Client: The target is a PhzA/PhzB family protein from Microbacterium sp.

Target sequence: MSSVDSEADRERERNRATVRRFFELPICDERRALYAEDGVKEMATHGMRWTGQEALRRGDEYNLQFDSGWHHKEPTIWATEDPKVFWVEVDGEGARSFGGCDPLPVGGPYVFRITLDNGKIKLLREWSVKPTPPQ

Starting minibinder: MVSKEEAKKIFEEIEREIKELKKQGKSYLEIVLHVVKRLEEYPPETRKEVPKVVLEKYGPELMEFNISDPEIVATLIVDLVLKELAKEEK

Predicted starting complex, target first:
């Protein structure tokens, strides 16, 4: 590694801390506040996209309709040569209501690509396994 | 070309089928697979348009949806319809 710009290294570490904080928080106002005002969330596997804080709030409400107790396990955060861009590998787990039934345990691996700007998440792209409904 | 009105008609047919299958005691997976087969009768552009009607009726505002994968589309439709059906039965 050639660290020819210590400012970039400091920015990378601040951004890494923000990324780690995102995975420490449940779906909540504090987590959503980590996004820029015009931040974007894309659930790439599902073809869903929310742009801006109001849309992000509605997306959180949508996810909470089906999920309870959702959280991420310990993430593996991969920095890149760009101090604003990170890849994350992490498992999620929680419970989901399928078809109005009592919630069942669900979980699995996720990959995220997260781009920050001015210390806030500008774009979060998520890939996941499609949900496996109960037999 | 799929008009909004045609997409609505298709959704209304699928919604009725979901409710009937649920009444018959079919499992979530059986219902999703039925809807997958129904969506496969239509071209990808139609599969993108039908869920937009569902989202207008039952889904969150401001969500952009742009995928034609019949499993993803079917799951979205079934989840929203069955959630609303569960509310009505209370």
């Amino acid at each position: 590694m050639s660290s020819v710009d210590s400012e970039a290294d400091r920015e990378r570490e601040r951004n890494r801390a923000t990324v780690r904080r995102f995975f420490e928080l449940p779906i909540c106002d504090e987590r959503r506040a980590l996004y820029a005002e015009d931040g974007v969330k894309e659930m790439a596997t599902h073809g869903m996209r929310w742009t801006g804080q109001e849309a992000l709030r509605r997306g959180d409400e949508y996810n909470l309709q089906f999920d309870s107790g959702w959280h991420h396990k310990e993430p593996t955060i991969w920095a890149t040569e760009d101090p604003k861009v990170f890849w994350v590998e992490v498992d999620g787990e929680g419970a989901r209501s399928f078809g109005g039934c009592d919630p069942l345990p669900v979980g699995g691996p996720y990959v995220f690509r997260i781009t920050l700007d001015n210390g806030k998440i500008k774009l979060l792209r998520e890939w996941s396994v499609k949900p496996t409904p109960p037999q | 070309m799929v008009s909004k009105e045609e997409a609505k008609k298709i959704f209304e047919e699928i919604e009725r089928e979901i409710k009937e299958l649920k009444k018959q005691g079919k499992s979530y997976l059986e219902i999703v697979l039925h809807v997958v087969k129904r969506l496969e009768e239509y071209p990808p552009e139609t599969r993108k348009e039908v869920p937009k009607v569902v989202l207008e009726k039952y889904g969150p505002e401001l969500m952009e949806f742009n995928i034609s994968d019949p499993e993803i589309v079917a799951t979205l439709i079934v989840d929203l319809v069955l959630k609303e059906l569960a509310k009505e039965e209370k």

Consultant: Every structure and outcome we discuss is a computed prediction, not a measurement.

Client: If the binder carries L62H, E64A and D79T, does binding get stronger?

Consultant: No, it is predicted to weaken greatly. In the starting binder, loop residue Leu62 rests against the target's Glu54, Ala55 and Arg58, Glu64 makes a backbone hydrogen bond with the target's Arg49, and Asp79 in helix 4 meets the target's Phe66. The variant has no reliable modelled placement, so the loss cannot be traced to any one mutation.

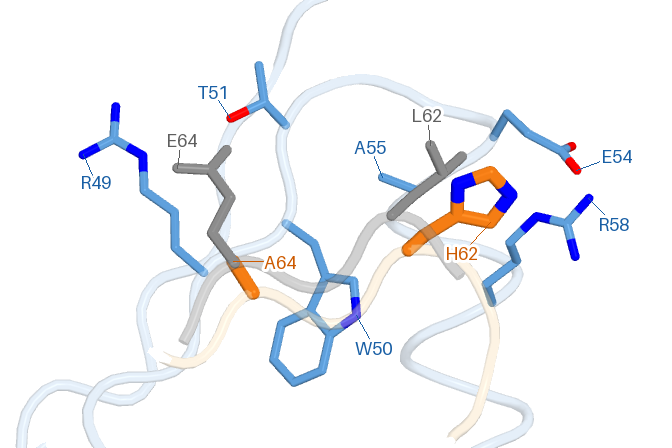
L62H and E64A laid onto the earlier pose near the target's Arg49, Glu54 and Arg58, with old side chains gray, new ones orange and target residues blue. Here and below, any dashes link polar atoms that lie close in one sampled model; only those that persist from model to model count as bonds in the text.

Client: Characterise the effect of L62E alone.

Consultant: Favourable: predicted binding improves, and this becomes the best design so far. The binder's Glu62 keeps leucine's contacts with the target's Ala55 and Arg58, reaches Trp50, and forms a salt bridge with Arg58, which the binder's Glu61 gives up. Glutamate probably suits this spot because it offers both carbons for packing and a charged tip, enough to outweigh the like charge of the target's nearby Glu54.

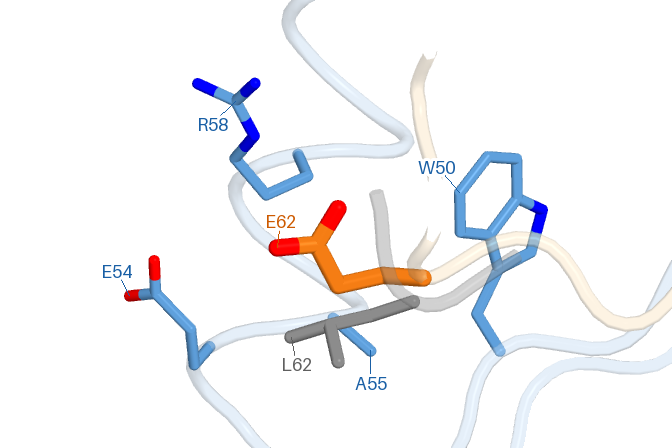
L62E beside the target's Trp50, Glu54, Ala55 and Arg58.

Client: With Glu62 in place, is the K83D variant worth pursuing?

Consultant: No, it is predicted to bind far worse. The binder's Lys83, in helix 4, only grazes the target's Gln65 and Phe66, yet with aspartate there the complex has no dependable pose. Such light contacts don't explain so large a loss.

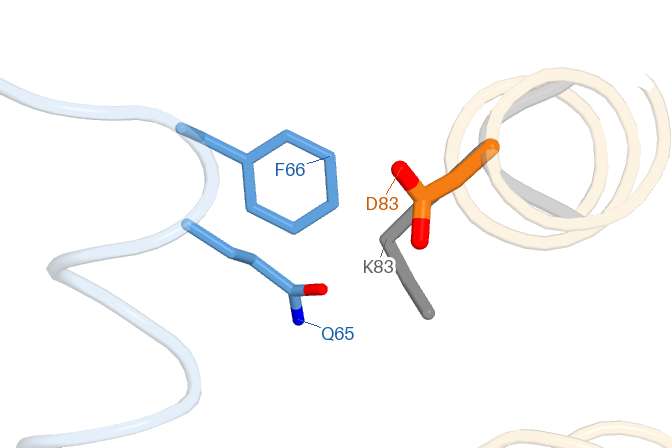
K83D laid onto the earlier pose near the target's Gln65 and Phe66.

Client: Are F65L, N66D and I67S together harmful or helpful to the complex?

Consultant: Helpful, the predictions say, and all three carry forward. In the binder's loop, Leu65 lies against the target's Met48 as phenylalanine did, and Asp66 keeps the backbone hydrogen bond to the target's Gly47. Ser67 just brushes the target's His46, where isoleucine covered both His46 and Gly47. The aromatic ring and the isoleucine's bulk seem dispensable, but these contacts don't account for the gain.

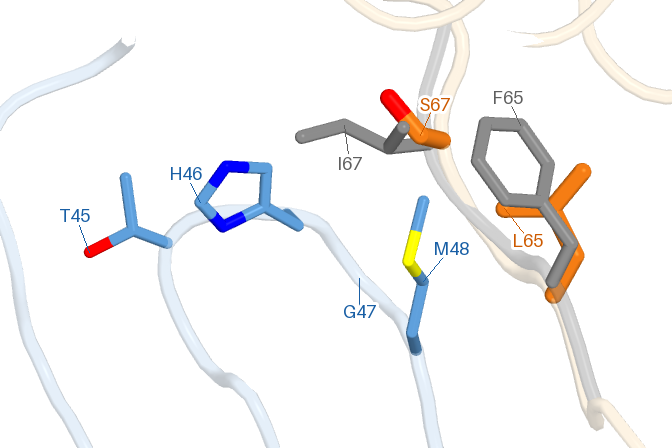
F65L and I67S near the target's His46, Gly47 and Met48.

Client: Would adding P60V, I72V and K83D strengthen binding?

Consultant: No, predicted binding falls sharply. The binder's Val60 keeps proline's contact with the target's Tyr62 but loses Trp50, as does the binder's Glu62. In helix 4, Val72 still meets the target's His46 but no longer Lys130, and Asp83 trades the target's Gln65 for Phe66. The binder's Gly59 gains a backbone hydrogen bond to the target's Arg58. Thinner packing on Trp50 may contribute, though no single mutation can be blamed.

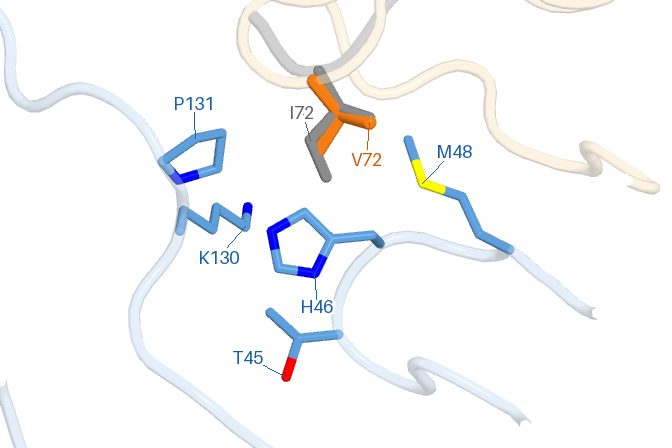
I72V near the target's His46, Met48 and Lys130.

Client: How would you characterise L65P, D66H and D79L?

Consultant: Strongly unfavourable: predicted binding suffers, and no trustworthy pose emerges. The binder's Leu65, Asp66 and Asp79 normally meet the target's Met48, Gly47 and Phe66, respectively. Proline restricts the backbone and lacks an amide hydrogen, so it might disturb the loop's pairing with the target strand, but the other mutations could matter as much.

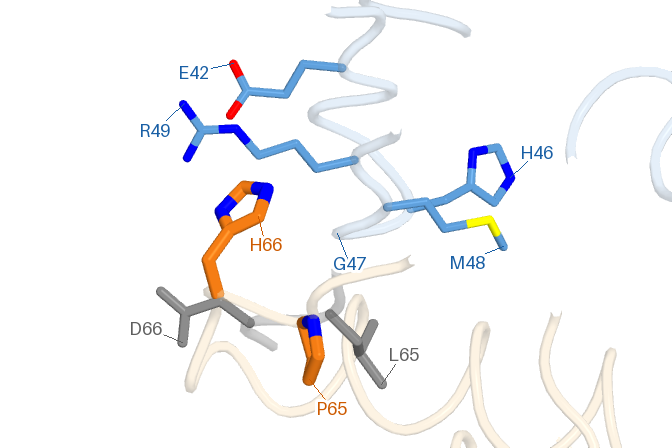
D66H and L65P near the target's Gly47, Met48 and Arg49.

Client: Is a variant with E62D, E64D and L76F worth pursuing?

Consultant: No, its computed binding is much worse. The binder's Asp62 keeps the salt bridge to the target's Arg58 but loses Trp50. Its Asp64 keeps the backbone bond to the target's Arg49 but loses both the packing against that residue and a hydrogen bond to Thr51. Phe76, in binder helix 4, sits more fully against the target's Met48 and Tyr62 than leucine did. The shorter acids may lack the necessary reach, although the added ring could also be responsible.

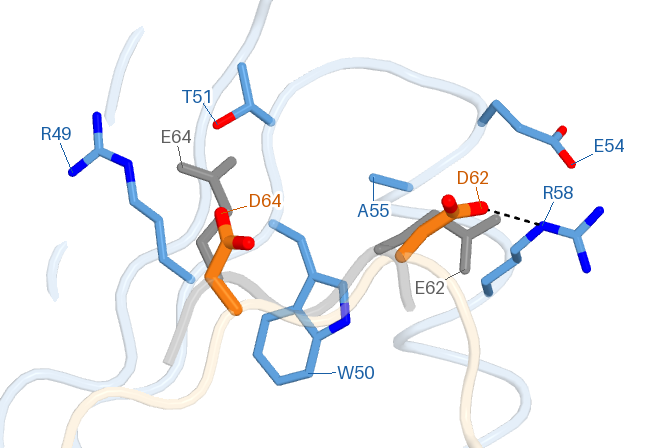
E62D and E64D near the target's Arg49, Trp50, Thr51 and Arg58.

Client: Is L80S harmful or helpful?

Consultant: Very harmful, as modelled. Leucine and serine at this position in binder helix 4 both only skim the target's Tyr62. The losses appear in the binder's loop: Glu62 leaves the target's Trp50, Met63 leaves Tyr62, and Glu64 loses its bond to Thr51. I infer that the hydrophobic Leu80 helps hold that loop in position.

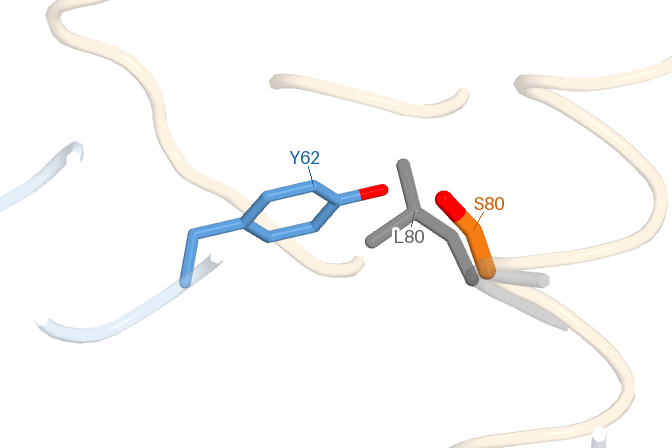
L80S beside the target's Tyr62.

Client: If the binder carries K22E, does it bind more tightly?

Consultant: No, predicted binding stays about the same, and the mutation is not kept. Lys22, in binder helix 1, makes glancing contact with the target's Gly99, while glutamate makes no lasting contact. That touch apparently contributes little.

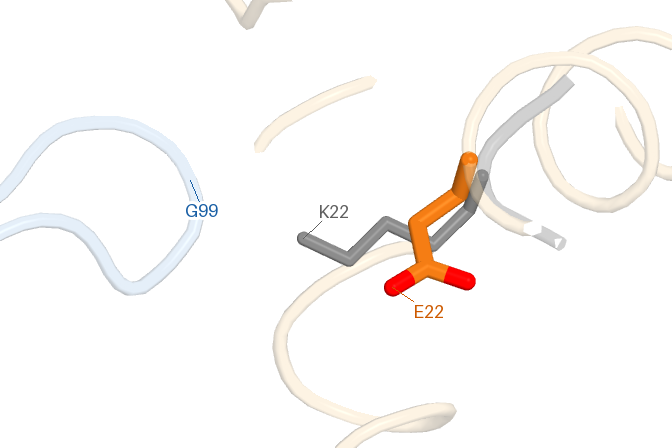
K22E near the target's Gly99.

Client: Characterise E62K, E64N and I72W together.

Consultant: Unfavourable: predicted binding suffers badly, with no credible pose. Lysine at binder position 62 would replace a salt bridge with a positive charge facing the target's Arg58. Asn64 is shorter than the glutamate that reaches the target's Thr51, and Trp72 could crowd the target's His46 and Lys130, where isoleucine fits. Each is a plausible cause, but none is isolated.

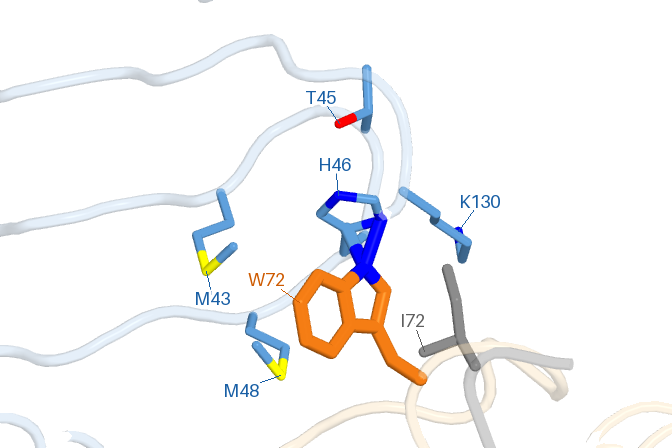
I72W near the target's His46, Met48 and Lys130.

Client: Is the combination of K22L, E64M and L76F worth pursuing?

Consultant: No, it is expected to bind far worse, and its placement is unresolved. The binder's Lys22 and Leu76 make only light contact with the target, whereas Glu64 engages the target's Arg49 and Thr51. Methionine has similar length but lacks the carboxylate, a strong hydrogen-bond acceptor. Still, both variants with Phe76 also alter binder position 64, so I can't separate their effects.

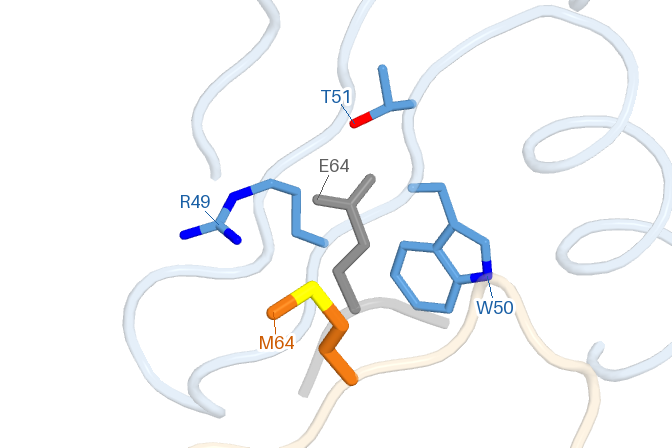
E64M near the target's Arg49, Trp50 and Thr51.

Client: Are P60V, K83D and E84K harmful or helpful?

Consultant: Helpful in the prediction, making this the best design so far. The binder's Val60 holds both of proline's target partners, Trp50 and Tyr62, and its Gly59 gains a backbone hydrogen bond to the target's Arg58. The binder's Asp83 hydrogen-bonds to the target's Gln65 and lies against both Gln65 and Phe66, where lysine met only Gln65. Binder position 84 has no persistent target contact before or after.

Asp83 appears in two earlier losses, so its value seems to depend on context. Perhaps Lys84 offsets the added negative charge on helix 4, but that is an inference.

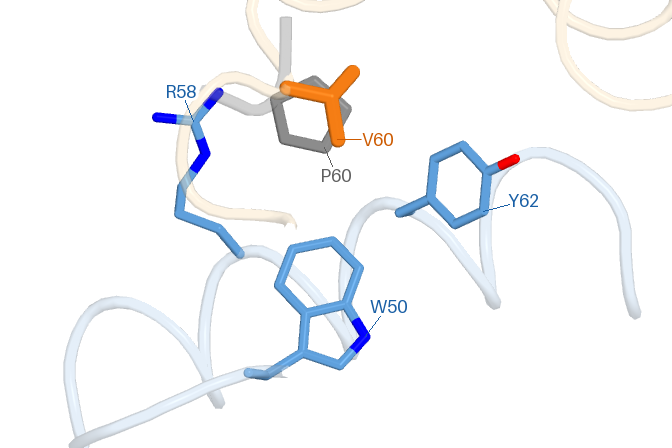
P60V near the target's Trp50, Arg58 and Tyr62.

Client: Would I72V alone strengthen this new design?

Consultant: No, computed binding is essentially unchanged, so Ile72 stays. The binder's smaller valine again keeps the target's His46 and loses Lys130. That contact looks expendable here, which suggests that I72V by itself may not explain the earlier loss with P60V and K83D.

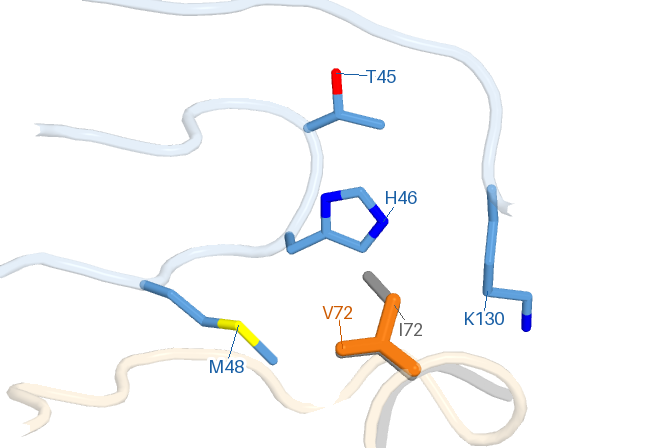
I72V beside the target's His46 and Lys130.

Client: What is the effect of K19E, L65D and S67P?

Consultant: Very unfavourable: predicted binding drops and the pose shifts. The binder's Asp65 loses leucine's contact with the target's Met48, Pro67 grazes the target's Gly47 instead of His46, and binder position 19 stays clear of the target. New backbone hydrogen bonds form through the binder's Glu56 and Tyr58, but its Val60 leaves the target's Tyr62 and its Glu62 leaves Trp50. A charge probably suits the nonpolar Met48 poorly, though proline may also distort the loop.

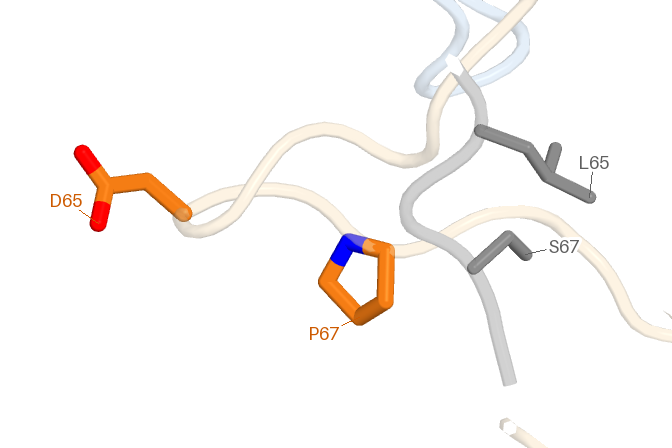
L65D and S67P, with the old binder laid onto the new pose and no target residue close enough to draw.

Client: Is E61S worth pursuing?

Consultant: Not for binding, which is predicted to be about the same, so Glu61 stays. Neither glutamate nor serine at this binder loop position holds a steady target contact. With the binder's Glu62 supplying the salt bridge to the target's Arg58, the neighbouring charge seems unnecessary.

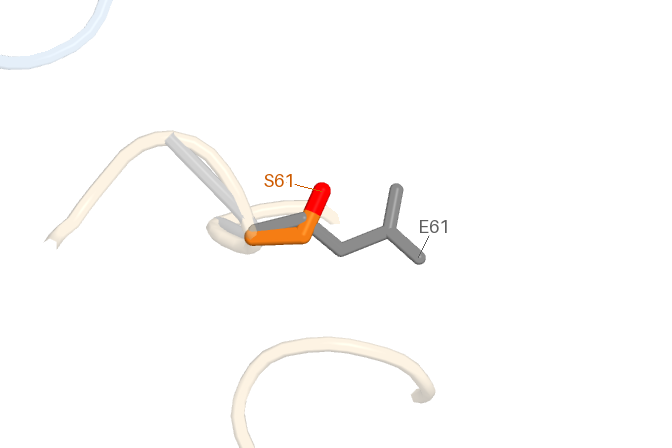
E61S, with no target residue close enough to draw.

Client: Do E62S, E71G and D83R harm or help the complex?

Consultant: They are predicted to harm it. The binder's Ser62 still meets the target's Ala55 and Arg58, but the salt bridge and the Trp50 contact are gone. Its Gly71 loses a faint touch on the target's Lys130. Its Arg83 keeps the target's Phe66 and leaves Gln65, reaching Gly99 and the backbone of Ser97 instead. These new contacts seem not to compensate for a looser loop, in which the binder's Val60 also loses Trp50.

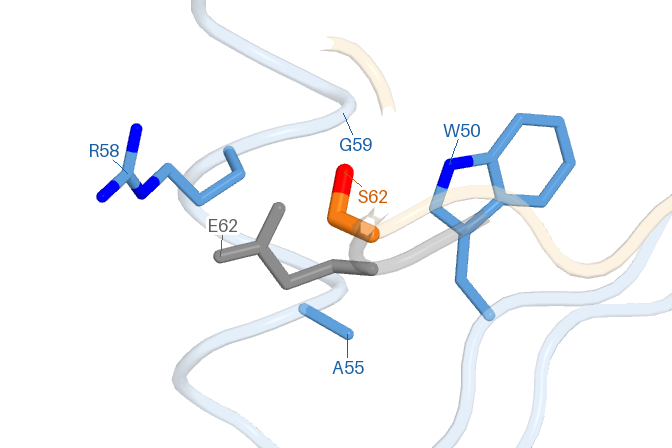
E62S near the target's Trp50, Ala55 and Arg58.

Client: If the binder carries K22A, E64W and L82I, does binding get stronger?

Consultant: No, it is predicted to be far weaker, with no convincing pose. The binder's Lys22 brushes the target's Gly99 and Cys101, and its Leu82 rests on Gly99. Tryptophan at binder position 64 puts a bulky ring where glutamate meets the target's Arg49 and Thr51. Every replacement of Glu64 so far accompanies a large loss, which makes it the main suspect, though it never changes alone.

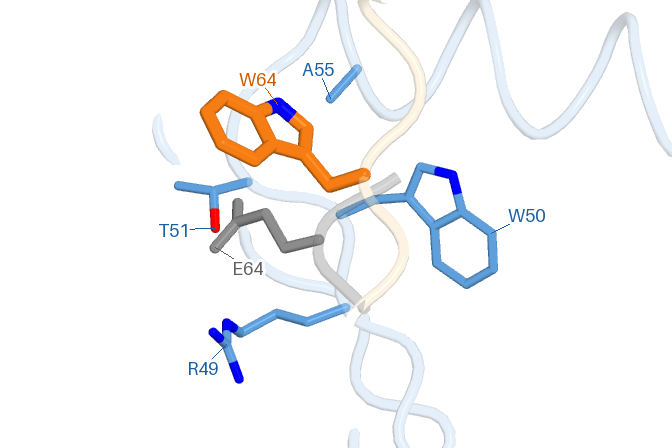
E64W near the target's Arg49, Trp50 and Thr51.

Client: Characterise Y28V, E62D and A86F.

Consultant: Unfavourable: modelled binding is worse. Val28, in binder helix 2, keeps the target's Phe98 but loses tyrosine's contacts with Gly99 and Pro133. The binder's Asp62 again keeps the Arg58 salt bridge while missing the target's Trp50. Its Phe86 covers the target's Gly100 more fully than alanine, and nearby helix 2 residues gain contacts with the target's Pro133 to Gln135. However, the binder's Val60 loses Trp50 and its Glu64 loses Thr51, so gains at the edge may not repay losses along the loop.

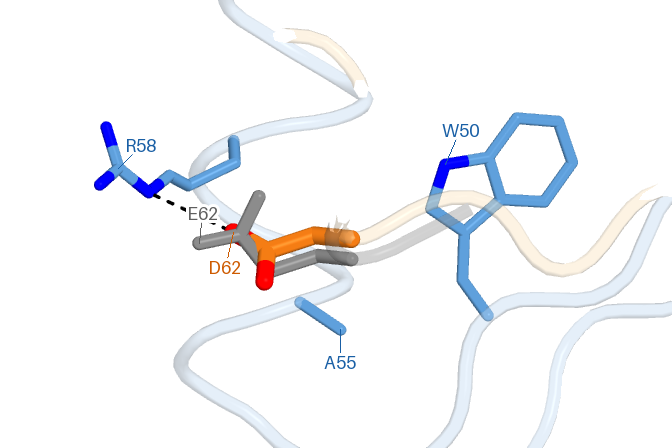
E62D near the target's Trp50, Ala55 and Arg58.

Client: Which design comes out best overall?

Consultant: The one carrying P60V, L62E, F65L, N66D, I67S, K83D and E84K. It is predicted to bind far better than the starting design, with a confidently modelled interface.

Final sequence: MVSKEEAKKIFEEIEREIKELKKQGKSYLEIVLHVVKRLEEYPPETRKEVPKVVLEKYGVEEMELDSSDPEIVATLIVDLVLDKLAKEEK

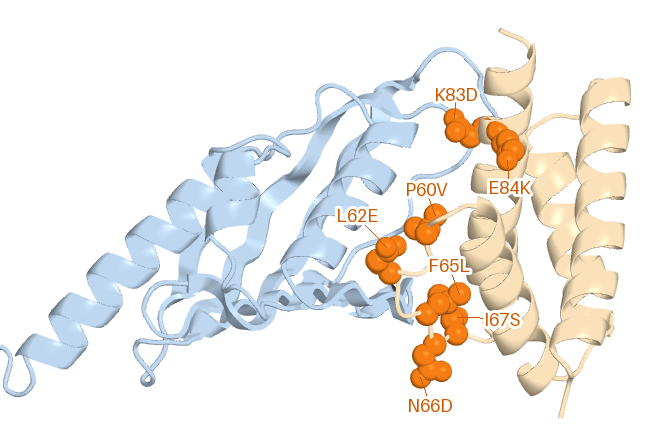
The whole final complex, with the target pale blue, the binder pale orange and side chains that differ from the start as orange spheres.

Client: What does this target want from a binder?

Consultant: The predictions favor a loop that pairs with the target's strand, through backbone bonds from binder positions 64 and 66 to Arg49 and Gly47. They favor glutamate at binder position 62, long enough to lie against the target's Trp50 while bridging to Arg58, and, less certainly, at 64, reaching Thr51. Nonpolar binder residues Val60, Met63 and Leu65 cover the target's Met48, Trp50 and Tyr62.

Around that loop, the favored binder has an aliphatic residue at 72 against the target's His46, Leu80 as likely support, and Tyr28 and Leu82 against the target loop at Gly99. Its Asp79 meets the target's Phe66, and its Asp83 bonds to Gln65, but is favored only alongside Val60 and Lys84. Binder positions 22 and 61 tolerate the single changes tried.

The predictions argue against serine at binder position 80. More tentatively, since these changes come in groups, they discourage shortening or reversing the charge of Glu62, replacing Glu64, putting proline or a charge at 65, and adding bulky rings at 72 or 76.